A methionine, flexible and nonpolar, sits amid a hydrophobic patch on one helix of the target, a DUF7793 domain-containing protein from Flavobacteriaceae. Nearby lie charged side chains and a loop with accessible backbone.

Target sequence: MRPDYENAYAEYRIKAGILFLYYKPEACLSLKAAEEVVQDRLAVQMGQPYPVYCDVRPIIDSEKEARDFLSQNGNALVRALAFRIDYPVTEIMMQFYLQNGSAAIPTQLVFDIRTAWNFLSSFRE

Starting minibinder, 63 residues: MKTKEEVKEELKKLIEEAKEKAKKTGSKEIEELEKEVVKVLNSEEAKSFILKIAIDALEKVLK

In silico complex, binder last:
């Protein structure tokens, strides 16, 4: 189905109180791409916090500057975060990556949309 | 841009540093992180994006 909004790097949909973010295929996620993805997510949210489903499966590689930007700035107005991935990794790795001196938001790695829904639905406003 | 093999070699180095820090400090959290990152290193399907996330995570505990 069509997204509510898209840019060159991602598609966005708000449905049932959850923001769904789907990265587009990318050989290497650049800082410019990461900045635009976060900026447009905030614009789509119109100042309202949401639980977020973030599908990162299409991303092959990334710039260090992009990852630093995401870890430092990517969680603005995010109540809880579910990362969709296609192989097993635990939350402890992501928790340390996302750590930037403030309390972490609830975060889970998920392998299917139903698990993401089960986790995110309790964080809806 | 680093190759996947170069990224894995960097990750191996950080894993050894994390093992030493966990042993020196007694940190169960660093030990747990190190063990999970070893699983990522050994995954044939892990993409460079995820391997680099693991590097970033270890760098934050090793400072």
């Amino acid at each position: 189905m069509r997204p509510d909004y898209e840019n060159a790097y991602a598609e966005y949909r708000i449905k049932a109180g959850i923001l769904f973010l789907y990265y587009k295929p990318e050989a290497c996620l650049s800082l410019k791409a990461a900045e635009e993805v976060v900026q447009d997510r905030l614009a789509v949210q119109m100042g309202q916090p949401y639980p977020v489903y973030c599908d990162v499966r299409p991303i092959i590689d990334s710039e260090k500057e992009a990852r630093d930007f995401l870890s430092q700035n990517g969680n603005a107005l995010v109540r809880a975060l579910a990362f969709r991935i296609d192989y097993p990794v635990t939350e402890i790795m992501m928790q340390f990556y996302l750590q930037n001196g403030s309390a972490a938001i609830p975060t889970q790695l998920v392998f299917d949309i139903r698990t993401a829904w089960n986790f995110l639905s309790s964080f809806r406003e | 841009m680093k190759t996947k093999e170069e990224v894995k070699e960097e990750l191996k180095k950080l894993i050894e540093e994390a093992k030493e820090k966990a042993k020196k400090t007694g940190s169960k959290e660093i030990e747990e992180l190190e063990k999970e990152v070893v699983k990522v290193l050994n995954s044939e399907e892990a993409k460079s994006f995820i391997l680099k996330i693991a590097i970033d995570a270890l760098e934050k505990v090793l400072k």

All structures here are computed, and every verdict on binding comes from a prediction about the interface, not a measurement. Each step applies several swaps to the parent sequence, the best design so far. Residues belong to the binder unless marked as the target's.

## Step 1: Tryptophan and glycine

What does M1R+L33W+K47H+I53G do?

Prediction: The set is severely damaging. In helix 3, G53 gives up isoleucine's packing against target R67, M93 and Y97. In helix 2, W33 keeps only target F96, while loop residue H47 loses the salt bridge to target D86. R1 pairs with target D61, apparently too little compensation.

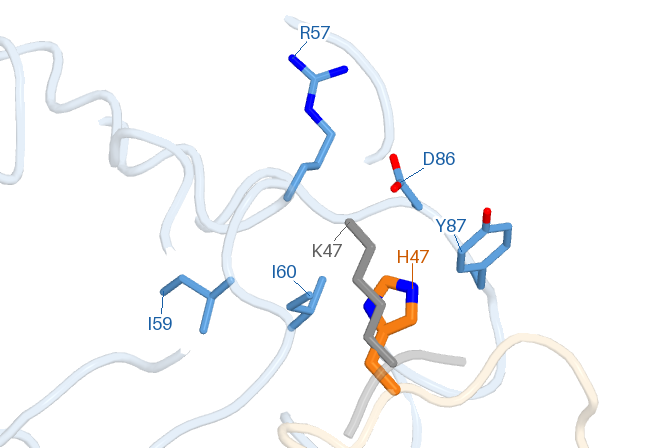
K47H near target R57, I60 and D86, with the old side chain gray, the new one orange and target residues blue. Throughout, dashed lines are the polar contacts of just the one model drawn; a bond that most other predictions lack is treated as absent in the text.

## Step 2: Exchanging side chains

How does E29A+F49I+I53F fare?

Prediction: It is damaging. I49 keeps the backbone hydrogen bond to target I60 but loses target V56 and R67, and F53 leaves target M93. Both positions remain hydrophobic, so shape may matter, although E29A could contribute.

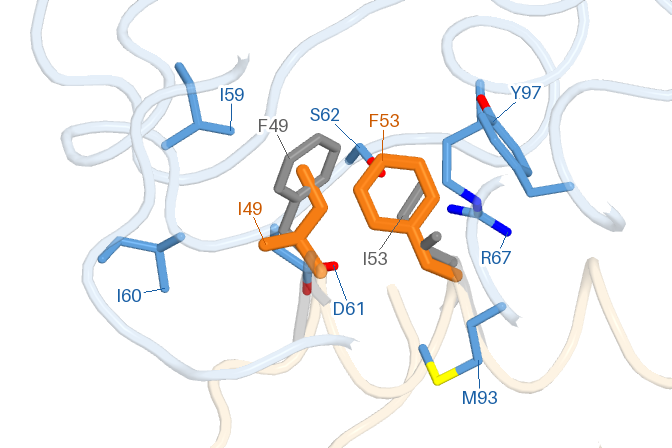
F49I and I53F with target I60, R67, M93 and Y97.

## Step 3: Lysine and threonine

What follows from E17K+S48T?

Prediction: The pair is tolerated, with no real change, so the parent sequence stays. Position 17, in helix 1, makes no lasting target contact. T48, like serine, bonds to target I60 through its backbone and rests against target D61.

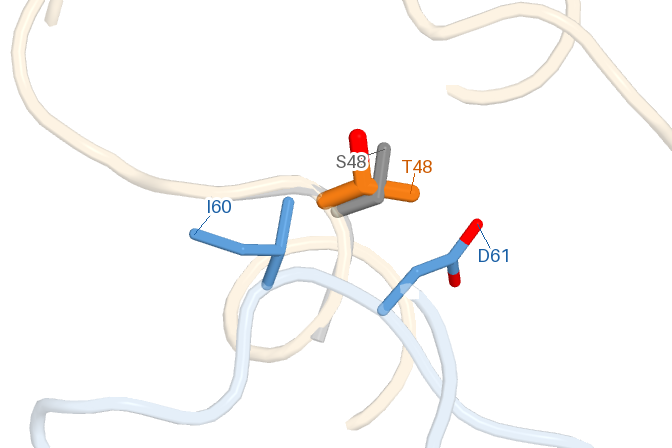
S48T beside target I60 and D61.

## Step 4: The N-terminus and two helices

What happens with M1L+K2R+L33F+I53K?

Prediction: These swaps are severely damaging. The binder cannot be placed reliably, so its new contacts are unknown. One plausible cause is lysine's charge arriving where I53 lies against target M93, Y97 and the positive R67.

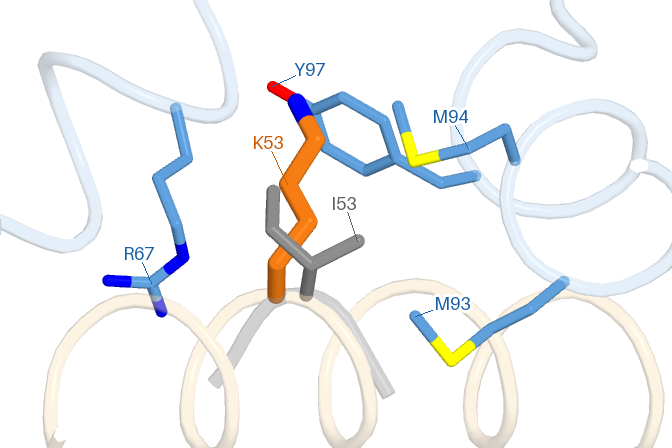
I53K overlaid on the parent's pose, with target R67, M93, M94 and Y97.

## Step 5: Two aromatic rings

Does E29Y+A46F help or hurt?

Prediction: It is strongly damaging. In the parent sequence, E29 grazes target I92 and F96, and loop residue A46 touches target Y87. The rings may be too bulky, but without a dependable pose, contacts cannot settle this.

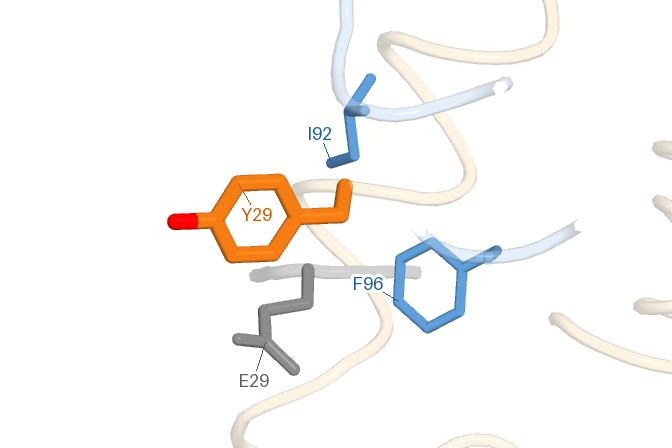
E29Y overlaid on the parent's pose, near target I92 and F96.

## Step 6: From helix 2 to helix 3

How does E36A+V38T+E45R+S48N compare?

Prediction: It is advantageous and becomes the parent sequence. N48 keeps the backbone bond to target I60 and adds a hydrogen bond to target D61. R45 settles against target Y87, which glutamate only brushed. A36 loses target T90 but keeps target I92, perhaps suiting that nonpolar neighbor better than an acid does. T38 makes no steady contact. No swap can be credited alone.

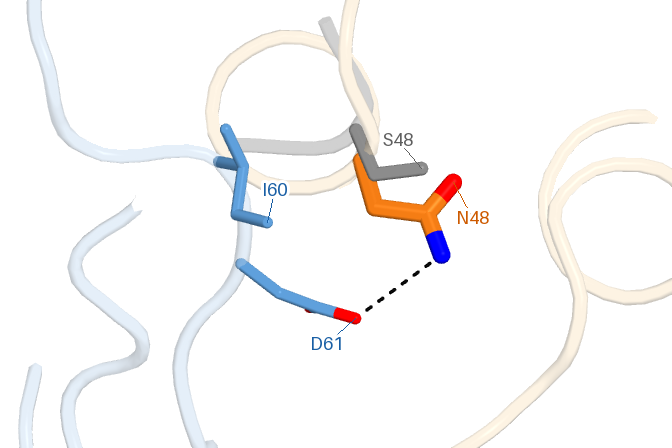
S48N beside target I60 and D61.

## Step 7: Moving a charge

What comes of E32I+I50D?

Prediction: The pair is advantageous, and both swaps carry forward. I32 gains a hydrophobic contact with target F96. D50 lies against target T90, whose hydroxyl may suit a polar neighbor. Elsewhere, S43 gains a hydrogen bond to target Y87.

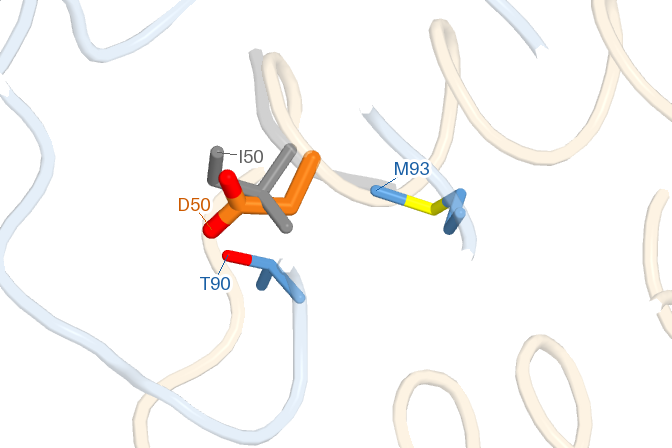
I50D near target T90 and M93.

## Step 8: Leucines at 1 and 49

Where does M1L+K2R+A36M+F49L lead?

Prediction: The combination is severely damaging. L1 lets go of target D61, S62 and E63. L49 retains its backbone bond but packs only against target I59, whereas phenylalanine spans target I59 through S62. Thinner coverage of this loop probably contributes.

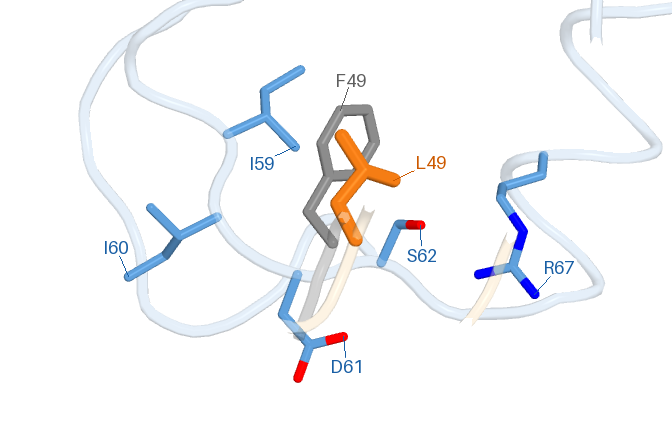
F49L with target I59, I60, D61 and S62.

## Step 9: Along helix 3

What is the effect of K47N+A57V+K60F?

Prediction: It is tolerated, about level with the parent sequence, and not kept. N47 loses a hydrogen bond to the backbone of target R57 but keeps the one to target I59. V57 and F60 reach target F96 as I32 leaves it, so gains and losses may cancel.

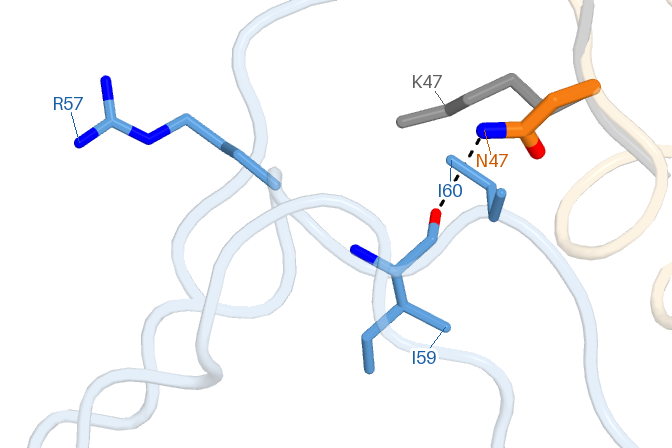
K47N near target R57, I59 and I60.

## Step 10: Two amides

How does L33Q+K47N turn out?

Prediction: This pair is heavily damaging. Q33 still touches target F96, but E29 and I32 lose that ring, and A36 loses target I92. N47 behaves as in step 9, so the likelier cause is polar glutamine loosening helix 2 from the hydrophobic patch in this background.

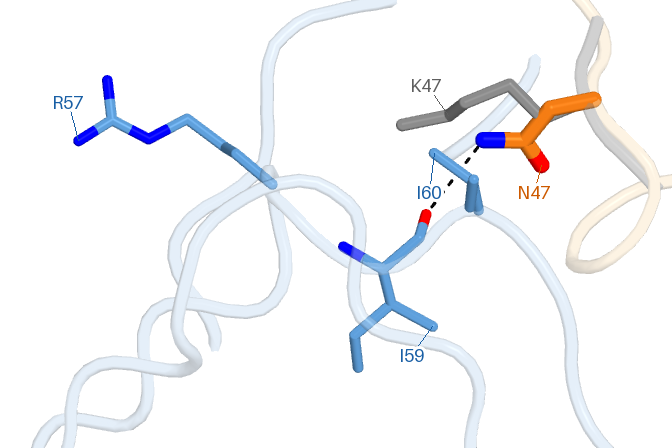
K47N with target R57, I59 and I60.

## Step 11: Rings and a valine

What does M1F+A36Y+V40Y+R45V bring?

Prediction: It is severely damaging. F1 and Y36 touch additional target residues, and Y40 keeps valine's partners. However, V45 cannot form arginine's salt bridge to target D86, and S43 loses target Y87. Added bulk seems a poor substitute for these polar links.

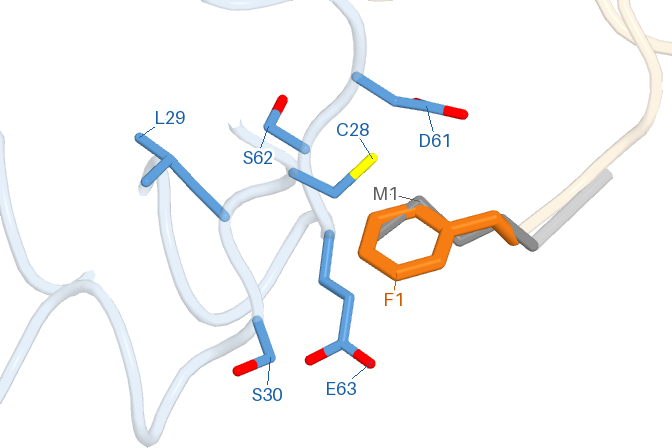
M1F among target C28, L29, D61, S62 and E63.

## Step 12: Helix 1 and the loop

Does E16K+K47N change anything?

Prediction: The swaps are tolerated, making little difference, and the parent sequence stands. Position 16 has no steady target partner, and N47 still holds target I59 and I60. Lysine's bond to target R57 appears dispensable.

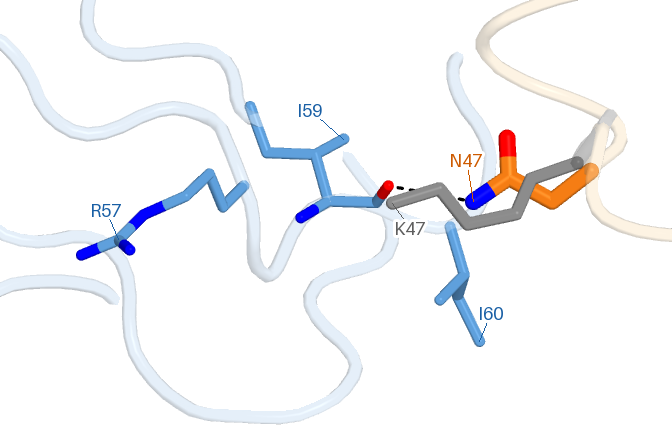
K47N beside target R57, I59 and I60.

## Step 13: A swap in each helix

How does E17K+V40I+K60F perform?

Prediction: The trio is damaging. I40 keeps target V89 and M93 but loses target T90, while F60 lies against target Q99 and N100. S43 also parts from target Y87. The other swaps appear in tolerated sets, so suspicion falls on the larger side chain at 40.

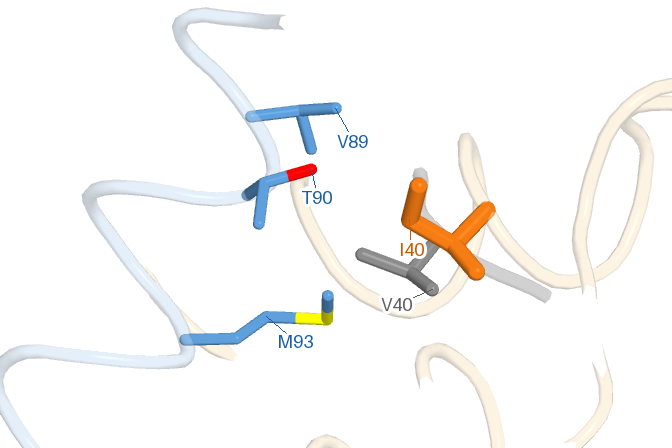
V40I with target V89, T90 and M93.

## Step 14: Changing size and charge

What results from A36E+V37A+K47N+A57F?

Prediction: It is damaging. F57 adds target M93, but I32 loses target F96 and K60 loses target N100. E36 also returns a charge beside target I92. Either that charge or the large ring could be responsible.

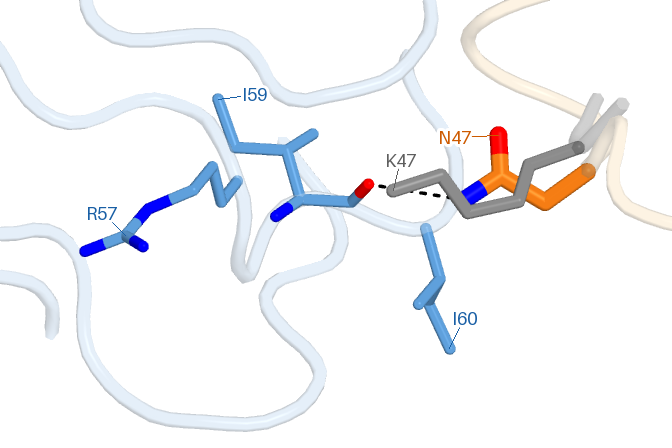
K47N alongside target R57, I59 and I60.

## Step 15: Within helix 2

What about L33Q+V40I?

Prediction: Together they are severely damaging. Q33 leaves target F96 and only skims target Q99, while I40 keeps target V89 but loses target T90 and M93. Helix 2 seems to lose much of its fit.

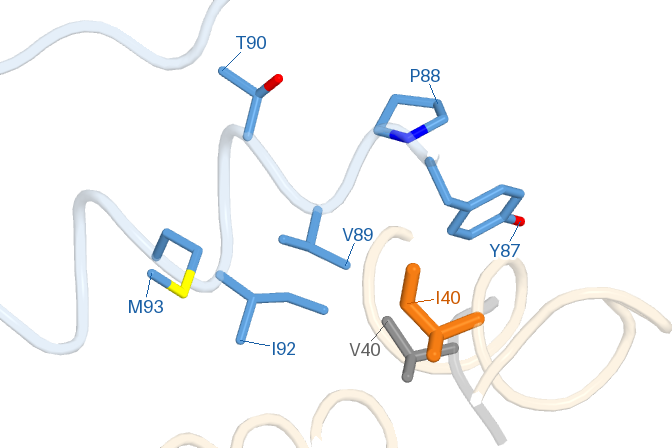
V40I near target Y87, V89, T90 and M93.

## Step 16: Amides and a valine

How does L33Q+K47N+A57V fare?

Prediction: It is advantageous and becomes the parent sequence. Where alanine touches only target Y97, V57 also covers target M93 and F96. Q33 stays on target F96, joined by K60 and V61. Only A57V separates this design from step 10, so valine makes the difference here, probably by filling space against the patch. Its value seems to depend on its neighbors, since step 9 includes it without a net gain.

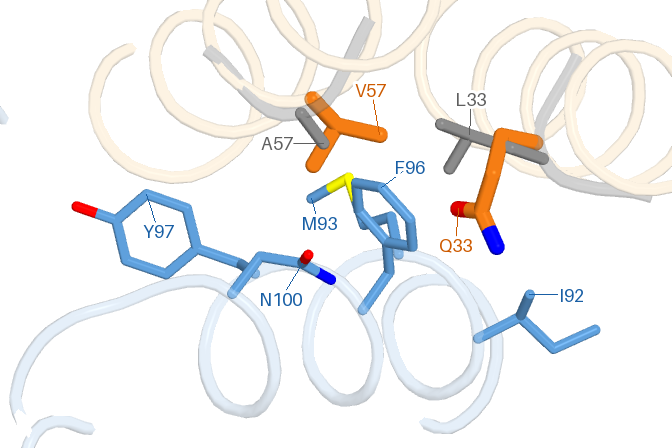
A57V and L33Q with target I92, M93, F96, Y97 and N100.

## The resulting design

Step 16 gives the best design overall, predicted to bind far better than the start. It carries E32I+L33Q+E36A+V38T+E45R+K47N+S48N+I50D+A57V.

Final sequence: MKTKEEVKEELKKLIEEAKEKAKKTGSKEIEIQEKAVTKVLNSERANNFDLKIAIDVLEKVLK

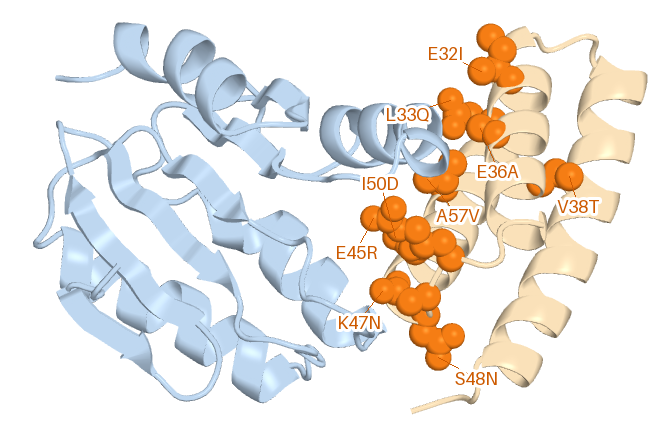
The final complex, with the target pale blue, the binder pale orange and side chains that differ from the start as orange spheres.

## What this target wants

On the hydrophobic patch, the predictions favor compact nonpolar side chains: I53 and V57 against target M93 and Y97, V40 against target V89 and T90, and A36 beside target I92. Along the target loop from I59 to S62, they favor aromatic F49 and backbone hydrogen bonds from positions 48 and 49 to target I60.

The favored design surrounds this core with polar partners: N48 and K52 for target D61, D56 for target K64 and R67, R45 for target D86, and S43 for target Y87. Position 47 accepts lysine or asparagine. Positions 43, 52 and 56 are never varied, so their roles rest on modelled contacts alone.

The predictions disfavor sets that replace I53 or F49, enlarge V40, add several rings at once, or introduce Q33 without V57. Because swaps come in groups, most of these preferences remain inferences about any single position.